# Mutations at the interface of a minibinder and CheW

Target, chemotaxis protein CheW from a Thermoplasmatota archaeon: MGKEEDKSSSDSLQIVVFRVGEDYLSCPIEQVREIIQLEGVTSVPSTPEKIRGIINRRGEIITVVDLPKILDLDIELNEKESQLMILFDESIGVMASEVTEIPTVSTDEIEPPSEVLESPISEKYLEGIVKHDDKLVLLTDLIAMVKNLSKEGLERAEEFSEEHSID

Starting binder, 65 residues in three helices: NKKEIIKKLLKLIQEFLDNDMSIEDFEKFLDEIAKILKEFGSDDEELQDVVFALILFAAEANRKQ

Structure prediction before any mutation:
């Protein structure tokens, strides 16, 4: 006798839960290809503070970004006490305090951003909210965040250079 | 001024994308960006945001080659 899986159980999402200071954030597990203890960061002087530096991971240069600074959180991360989430299909690592767990949650447990009354981070980075083990976990799309930041900045640079070249 | 700085940055990223995107090329790209910011003042918040975005863009492109 064939059994269909319960649709609510097949409608689930595995997320990486990570801490930034005292806030709990998350992203879908498929967005992260590797989680490592951060060490050996080489800073590049005069680059923006949101760029923590670079590391060489088995011949790949990974750009290390400071997630609290991207999110405008007043949190100072210590390399020795931080972990790096290396993004899928990107040579970009997102620095966080700690990856705490990788649970599977039901999509029914994810509240949409429009129902969030107070968030420590901007709504534009917020994909939803999950209550997990009595903690409020902010669901983010890290890959979209990075892509949107790079796209918006490139557009500003191109607009700025064209605006002044009309003279 | 800011327009000329941004033009230099856009040219630099285009040259990076037009070449082989080796590890050495990416490191050189970052070094050249740092030189530009040091020479023209690194305290402009808008310029810093643009540079941040361009570095992200180069890192994305470097992975996909």
């Amino acid at each position: 006798m064939g059994k269909e899986e319960d649709k609510s159980s097949s409608d689930s999402l595995q997320i990486v839960v990570f801490r930034v200071g005292e806030d709990y954030l998350s992203c879908p597990i498929e967005q992260v290809r590797e989680i490592i203890q951060l060490e050996g960061v080489t800073s590049v002087p005069s680059t923006p503070e949101k760029i923590r530096g670079i590391i060489n991971r088995r011949g790949e240069i990974i750009t290390v970004v400071d997630l609290p600074k991207i999110l405008d959180l007043d949190i100072e991360l210590n390399e020795k006490e931080s972990q790096l989430m290396i993004l899928f299909d990107e040579s970009i690592g997102v620095m966080a305090s700690e990856v705490t767990e990788i649970p599977t949650v039901s999509t029914d447990e994810i509240e949409p951003p429009s129902e969030v009354l107070e968030s420590p981070i901007s709504e534009k980075y917020l994909e939803g909210i999950v209550k997990h083990d009595d903690k409020l976990v902010l669901l983010t799309d890290l890959i979209a965040m990075v892509k949107n930041l790079s796209k918006e900045g490139l557009e500003r640079a191109e607009e700025f250079s064209e605006e002044h070249s009309i003279d | 001024n800011k327009k000329e700085i941004i033009k230099k940055l856009l040219k630099l990223i285009q040259e990076f994308l037009d070449n082989d995107m080796s590890i050495e090329d990416f490191e050189k790209f970052l070094d050249e960006i740092a030189k530009i910011l040091k020479e023209f003042g690194s305290d402009d918040e808008e310029l810093q945001d643009v540079v941040f975005a361009l570095i992200l863009f180069a890192a994305e492109a470097n992975r996909k080659q």

The binder's helix 1 lies against the target's Ala157 to Ser161, and helix 2 against target Val44, Ser46, Ile54 and Ile61. Helix 3 runs between the target's Pro48 loop and the helix bearing Ser150, ending near the Glu90 loop. All structures and outcomes here are computed, with no experimental measurement behind them. Each mutant is built on, and compared with, the best design so far, called the reference.

## Contacts around the target's Lys50

D49Y+F52Y appears to leave predicted affinity far lower. In the reference, binder Asp49 forms a salt bridge with target Lys50, and binder Phe52 nestles among target Pro48, Lys50, Ile51 and Ile70. The mutations remove the charge and add a hydroxyl at a largely nonpolar site. Either could matter, but the mutant has no reliable pose to inspect.

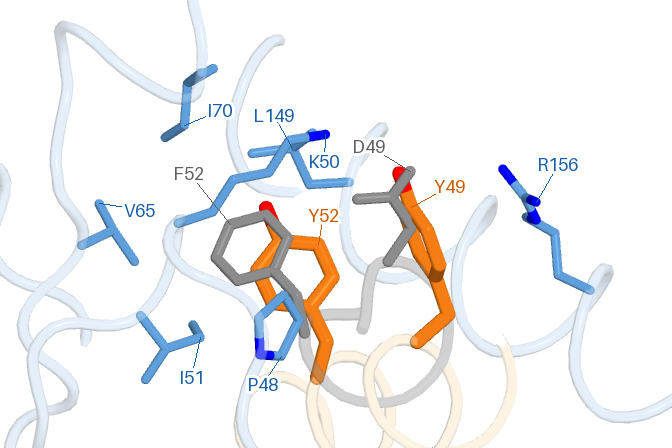
D49Y+F52Y near target Lys50, Ile51 and Ile70, with old side chains gray, new ones orange and target residues blue. The close-ups each come from a single predicted structure, whose polar contacts are dashed; a bond that most other predictions lack is treated as absent in the text.

When F52I+A53E is introduced, predicted binding declines steeply, again without a dependable pose. Isoleucine lacks the ring's reach, while glutamate adds bulk and charge where binder Ala53 sits against target Ser150 and Gly153.

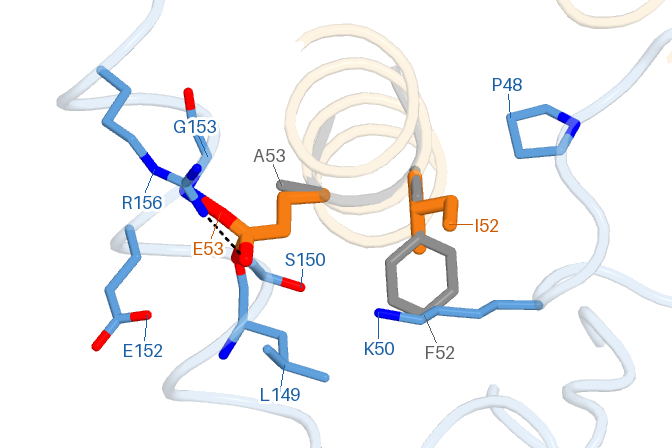
F52I+A53E near target Pro48, Lys50, Ser150 and Gly153.

The computed outcome of E27K+D49F is strongly negative, and the binding geometry is uncertain. The mutant reverses a charge beside target Ile54 and, like the first, gives up the acid that pairs with target Lys50.

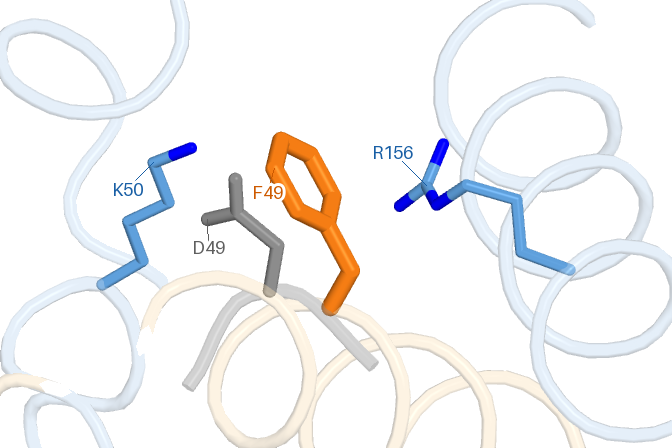
D49F laid onto the earlier design's pose, near target Lys50 and Arg156.

## Helix 3 and its surroundings

With E60Q+R63A in place, the binder is predicted to outperform the reference. Binder Glu60 sits close to target Glu90, and binder Arg63 close to target Arg33, so relief of like-charge repulsion is a plausible explanation. The new Gln60 keeps the hydrogen bond to target Ser150, adds one to Glu90 and touches Ile92. Ala63 gives up a salt bridge to the target's own Glu60 but still meets its Glu90 and Ser91. This mutant becomes the reference.

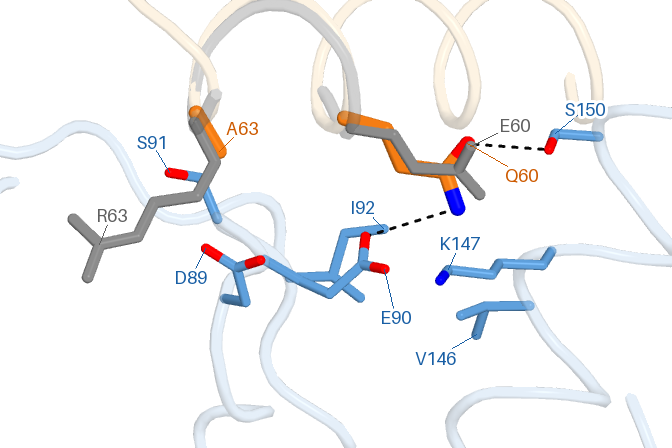
E60Q+R63A near target Glu90, Ser91, Ile92 and Ser150.

Applied to this binder, L10V+A53E is predicted to be detrimental. The shorter Val10 loses target Glu158 and only grazes Ala157. Binder Glu53 gains a salt bridge with target Arg156 but also approaches the acidic Glu152, which may offset that gain.

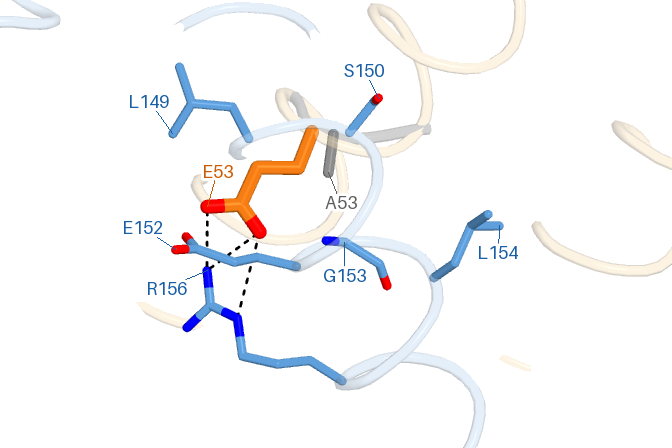
A53E near target Glu152, Gly153 and Arg156.

E46Y+L56F seems to leave modelled affinity much lower, with no trustworthy pose. Binder Glu46 has no steady contact in the reference, whereas binder Leu56 rests on target Ile92. A rigid ring may not fit there, though neither mutation is isolated.

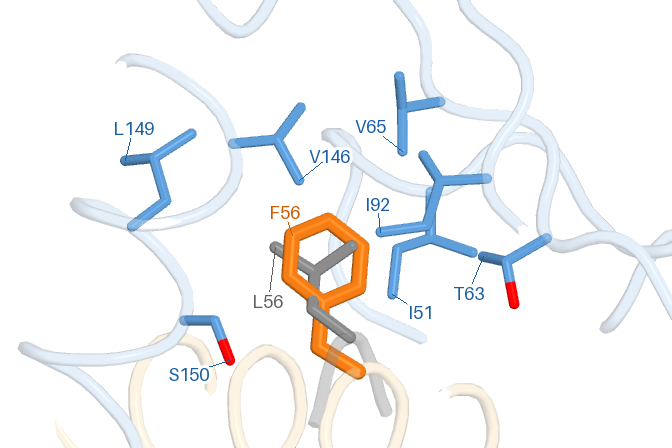
L56F near target Ile51, Ile92 and Val146.

When L30F+E46D+F52E is introduced, computed binding falls sharply. Binder Phe30 adds contact with target Ile54, and binder Asp46 and Glu52 form salt bridges with target Arg156 and Lys50, respectively. However, position 52 loses its packing against target Ile51, Ile70 and Leu149, and binder Asp49 switches from Lys50 to Arg156. New ion pairs seem a poor exchange for that nonpolar contact.

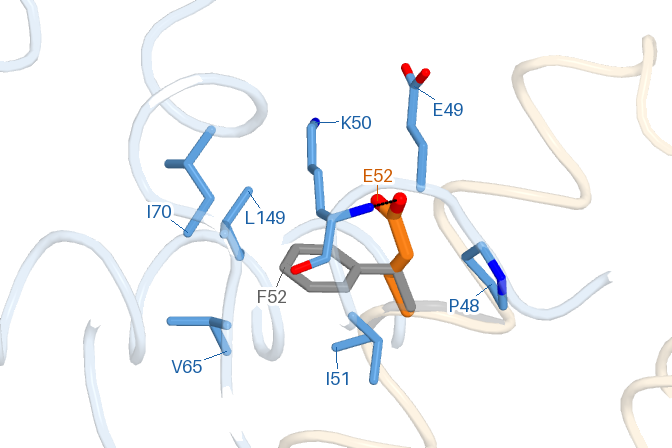
F52E near target Lys50, Ile51, Ile70 and Leu149.

For K3S+I6V+I55W, the computed outcome is strongly negative. Binder Val6 keeps its partners, but Ser3 loses target Phe160 and Ser161 and the hydrogen bonds to His164 and Ser165. Binder Trp55 reaches beyond target Ile51 to Val44, Thr47 and Thr63, while binder Leu30 leaves Val44, perhaps crowded out by the indole.

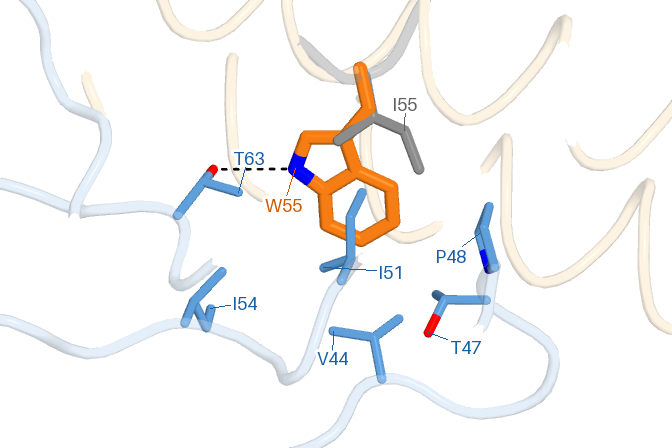
I55W near target Val44, Thr47, Ile51 and Thr63.

With L47I+V50I, the binder is predicted to surpass the reference, and both mutations are carried forward. Binder position 47 has no steady contact before or after, and position 50 stays on target Ala157. The extra carbon of Ile50 may fill space better, but the contacts do not explain the gain.

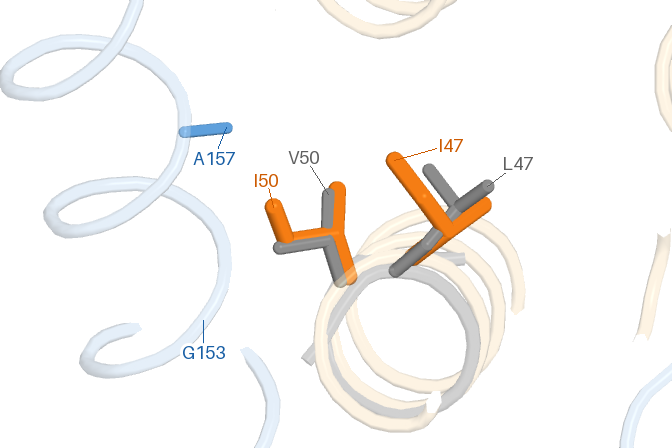
L47I+V50I near target Gly153 and Ala157.

## The target's Pro48 and Glu90 loops

L37F+Q48E+A63Y is predicted to be beneficial and becomes the reference. Binder Phe37 shifts from target Ser46 to Thr47 and Pro48, where proline offers a good surface for an aromatic ring. Binder Tyr63 adds target Asp89 to Glu90 and Ser91, regaining reach without arginine's charge. These contacts may outweigh the repulsion between binder Glu48, still on Pro48, and target Glu49.

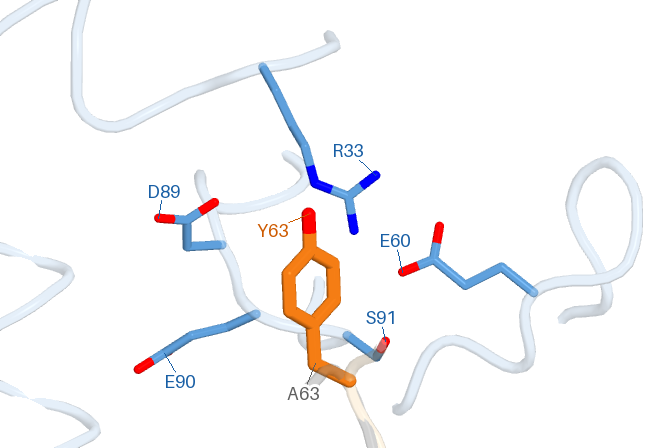
A63Y near target Asp89, Glu90 and Ser91.

F37L+D49E+F57L appears to leave predicted affinity far lower. Binder Leu37 makes no lasting contact, and the longer Glu49 pairs with target Arg156 instead of Lys50. Binder Leu57 still meets target Leu154, but the pose shifts, and binder Leu10 and Ile23 lose their partners. The damage cannot be assigned to one mutation.

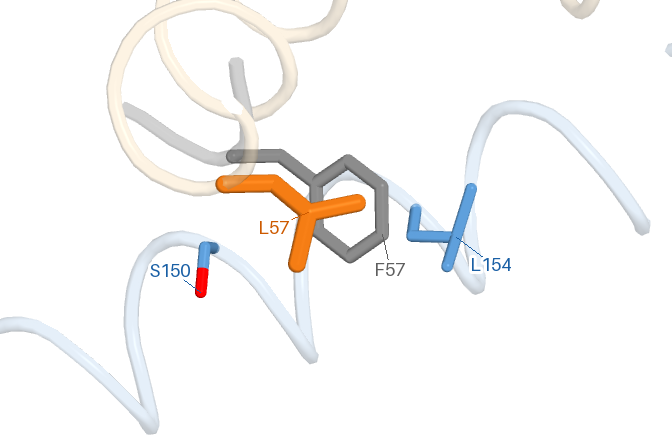
F57L near target Ser150 and Leu154.

When A34R+F37M+E48Y is introduced, modelled binding declines markedly. Binder Arg34 trades target Ser46 for Val44 and Pro45, while Met37 leaves target Thr47 and Pro48 and merely brushes Ser46. Binder Tyr48 covers Thr47 and Pro48 and removes a like-charge pair, but this does not rescue the mutant, suggesting that the fit of helix 2 matters.

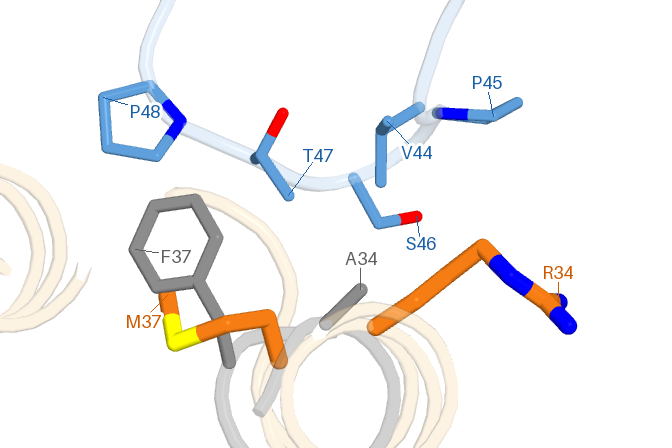
A34R+F37M along the target loop from Val44 to Pro48.

## Helix 2 and neighbouring contacts

The computed result of I23V+V51L+A59Q is strongly negative. Binder Leu51 stays on target Pro48, and Gln59 gains hydrogen bonds to target Thr63 and the backbone of Ile61 and Ser91. Yet the pose moves: binder Val23 goes from target Ile61 to Val44, and helix 1 loses contacts with Ala157 and Phe160. Accommodating glutamine in place of alanine may displace the binder.

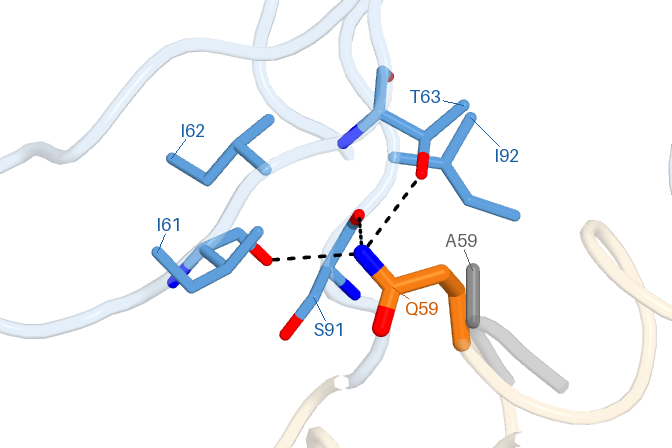
A59Q near target Ile61, Thr63, Ser91 and Ile92.

With L30A+K38V, the binder is predicted to fall well short of the reference. Binder Val38 retains contact with target Ser46, but Ala30 is too short to reach target Val44. That lost hydrophobic packing is a likely cause.

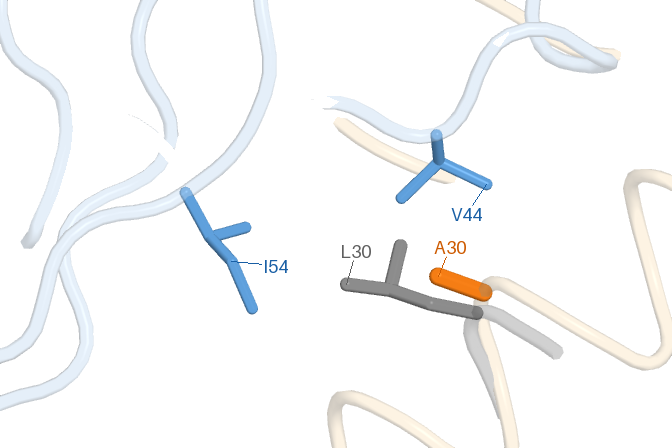
L30A near target Val44 and Ile54.

I23N+E27I+E45P is predicted to benefit binding and is carried forward. Binder Asn23 keeps contact with target Ile61 and adds a hydrogen bond to the backbone of Gly59, a possible source of the gain. Binder Ile27, like the glutamate before it, only skims target Ile54 and Ile61. Position 45 in binder helix 3 has no steady contact in either form.

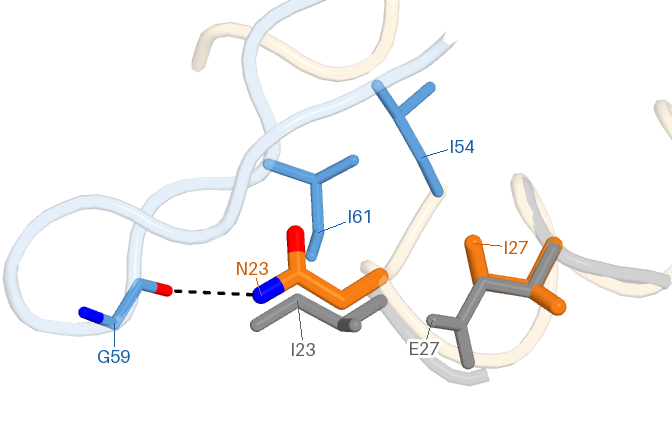
I23N+E27I near target Ile54, Gly59 and Ile61.

A34N+Y63A+K64R seems to leave predicted affinity lower. Binder Asn34 hydrogen-bonds to target Ser46, but binder Phe37 and Lys38 lose contact with that loop, as though pushed away. Binder Ala63 no longer reaches target Asp89, and Arg64, like the lysine it replaces, has no regular partner.

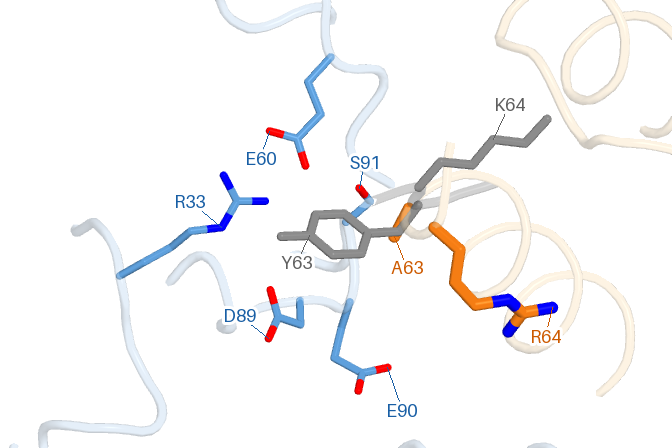
Y63A+K64R near target Asp89, Glu90 and Ser91.

## Contacts with the target's C-terminal helix and Ser46

When K2E+I6N+F37H is introduced, computed binding declines. Binder Glu2 loses target Phe160, and the polar Asn6 keeps Phe160 but loses Ala157. Binder His37 stays on target Pro48, exchanging contact with Thr47 for a hydrogen bond to the Ser46 backbone. Reduced nonpolar packing at both sites could account for the result.

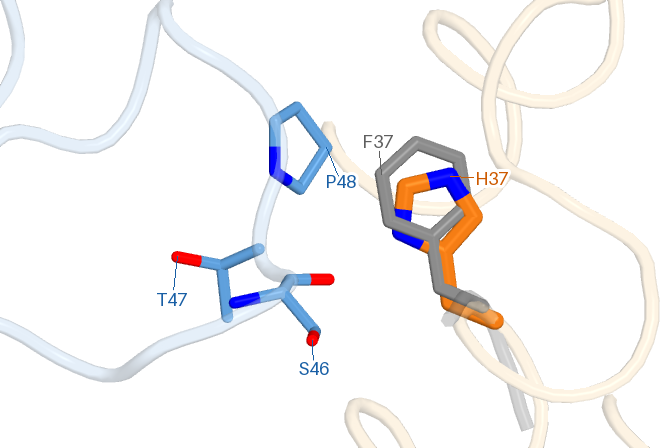
F37H near target Ser46, Thr47 and Pro48.

For A34G+D49E+L54P, the computed outcome is strongly negative. Binder Gly34 has only a faint contact with target Pro45 and Ser46, and Glu49 again leaves target Lys50 for Arg156. Binder Pro54 still meets target Leu154, but a mid-helix proline, like the glycine, may destabilize the fold.

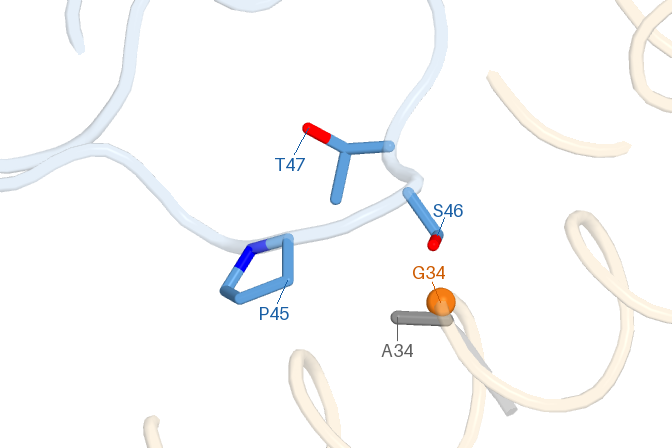
A34G near target Pro45, Ser46 and Thr47.

## The complete interface

The best design carries I23N+E27I+L37F+E45P+L47I+Q48E+V50I+E60Q+R63Y. It is predicted to bind far better than the starting binder, and its interface is modelled with confidence.

Final binder: NKKEIIKKLLKLIQEFLDNDMSNEDFIKFLDEIAKIFKEFGSDDPEIEDIVFALILFAAQANYKQ

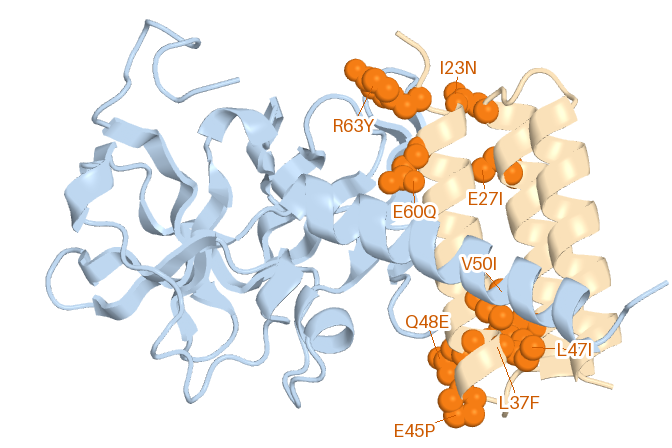
The whole final complex, with the target pale blue, the binder pale orange and side chains that differ from the start shown as orange spheres.

Because every mutant combines mutations, preferences at single positions remain inferences. The predictions favor a hydrophobic interface centred on helix 3, with binder Phe52 against target Pro48, Ile51 and Ile70, and binder Leu54 and Phe57 on target Leu154. Binder Ile6, Leu10 and Ile50 cover target Ala157, while binder Leu30 meets target Val44 and binder Phe37 meets target Pro48. Small alanines suit binder positions 34, 53 and 59.

Among polar contacts, the predictions favor binder Asp49 paired with target Lys50, binder Asn23 beside the target's Gly59 backbone, and a long binder Lys3 reaching target His164. Near the target's acidic Glu90 loop, they favor neutral Gln60 and Tyr63 on the binder. They argue against replacing binder Asp49 or Phe52, enlarging the alanines or positions 55 and 56, putting proline in the middle of helix 3, and sacrificing nonpolar packing for an extra salt bridge or hydrogen bond.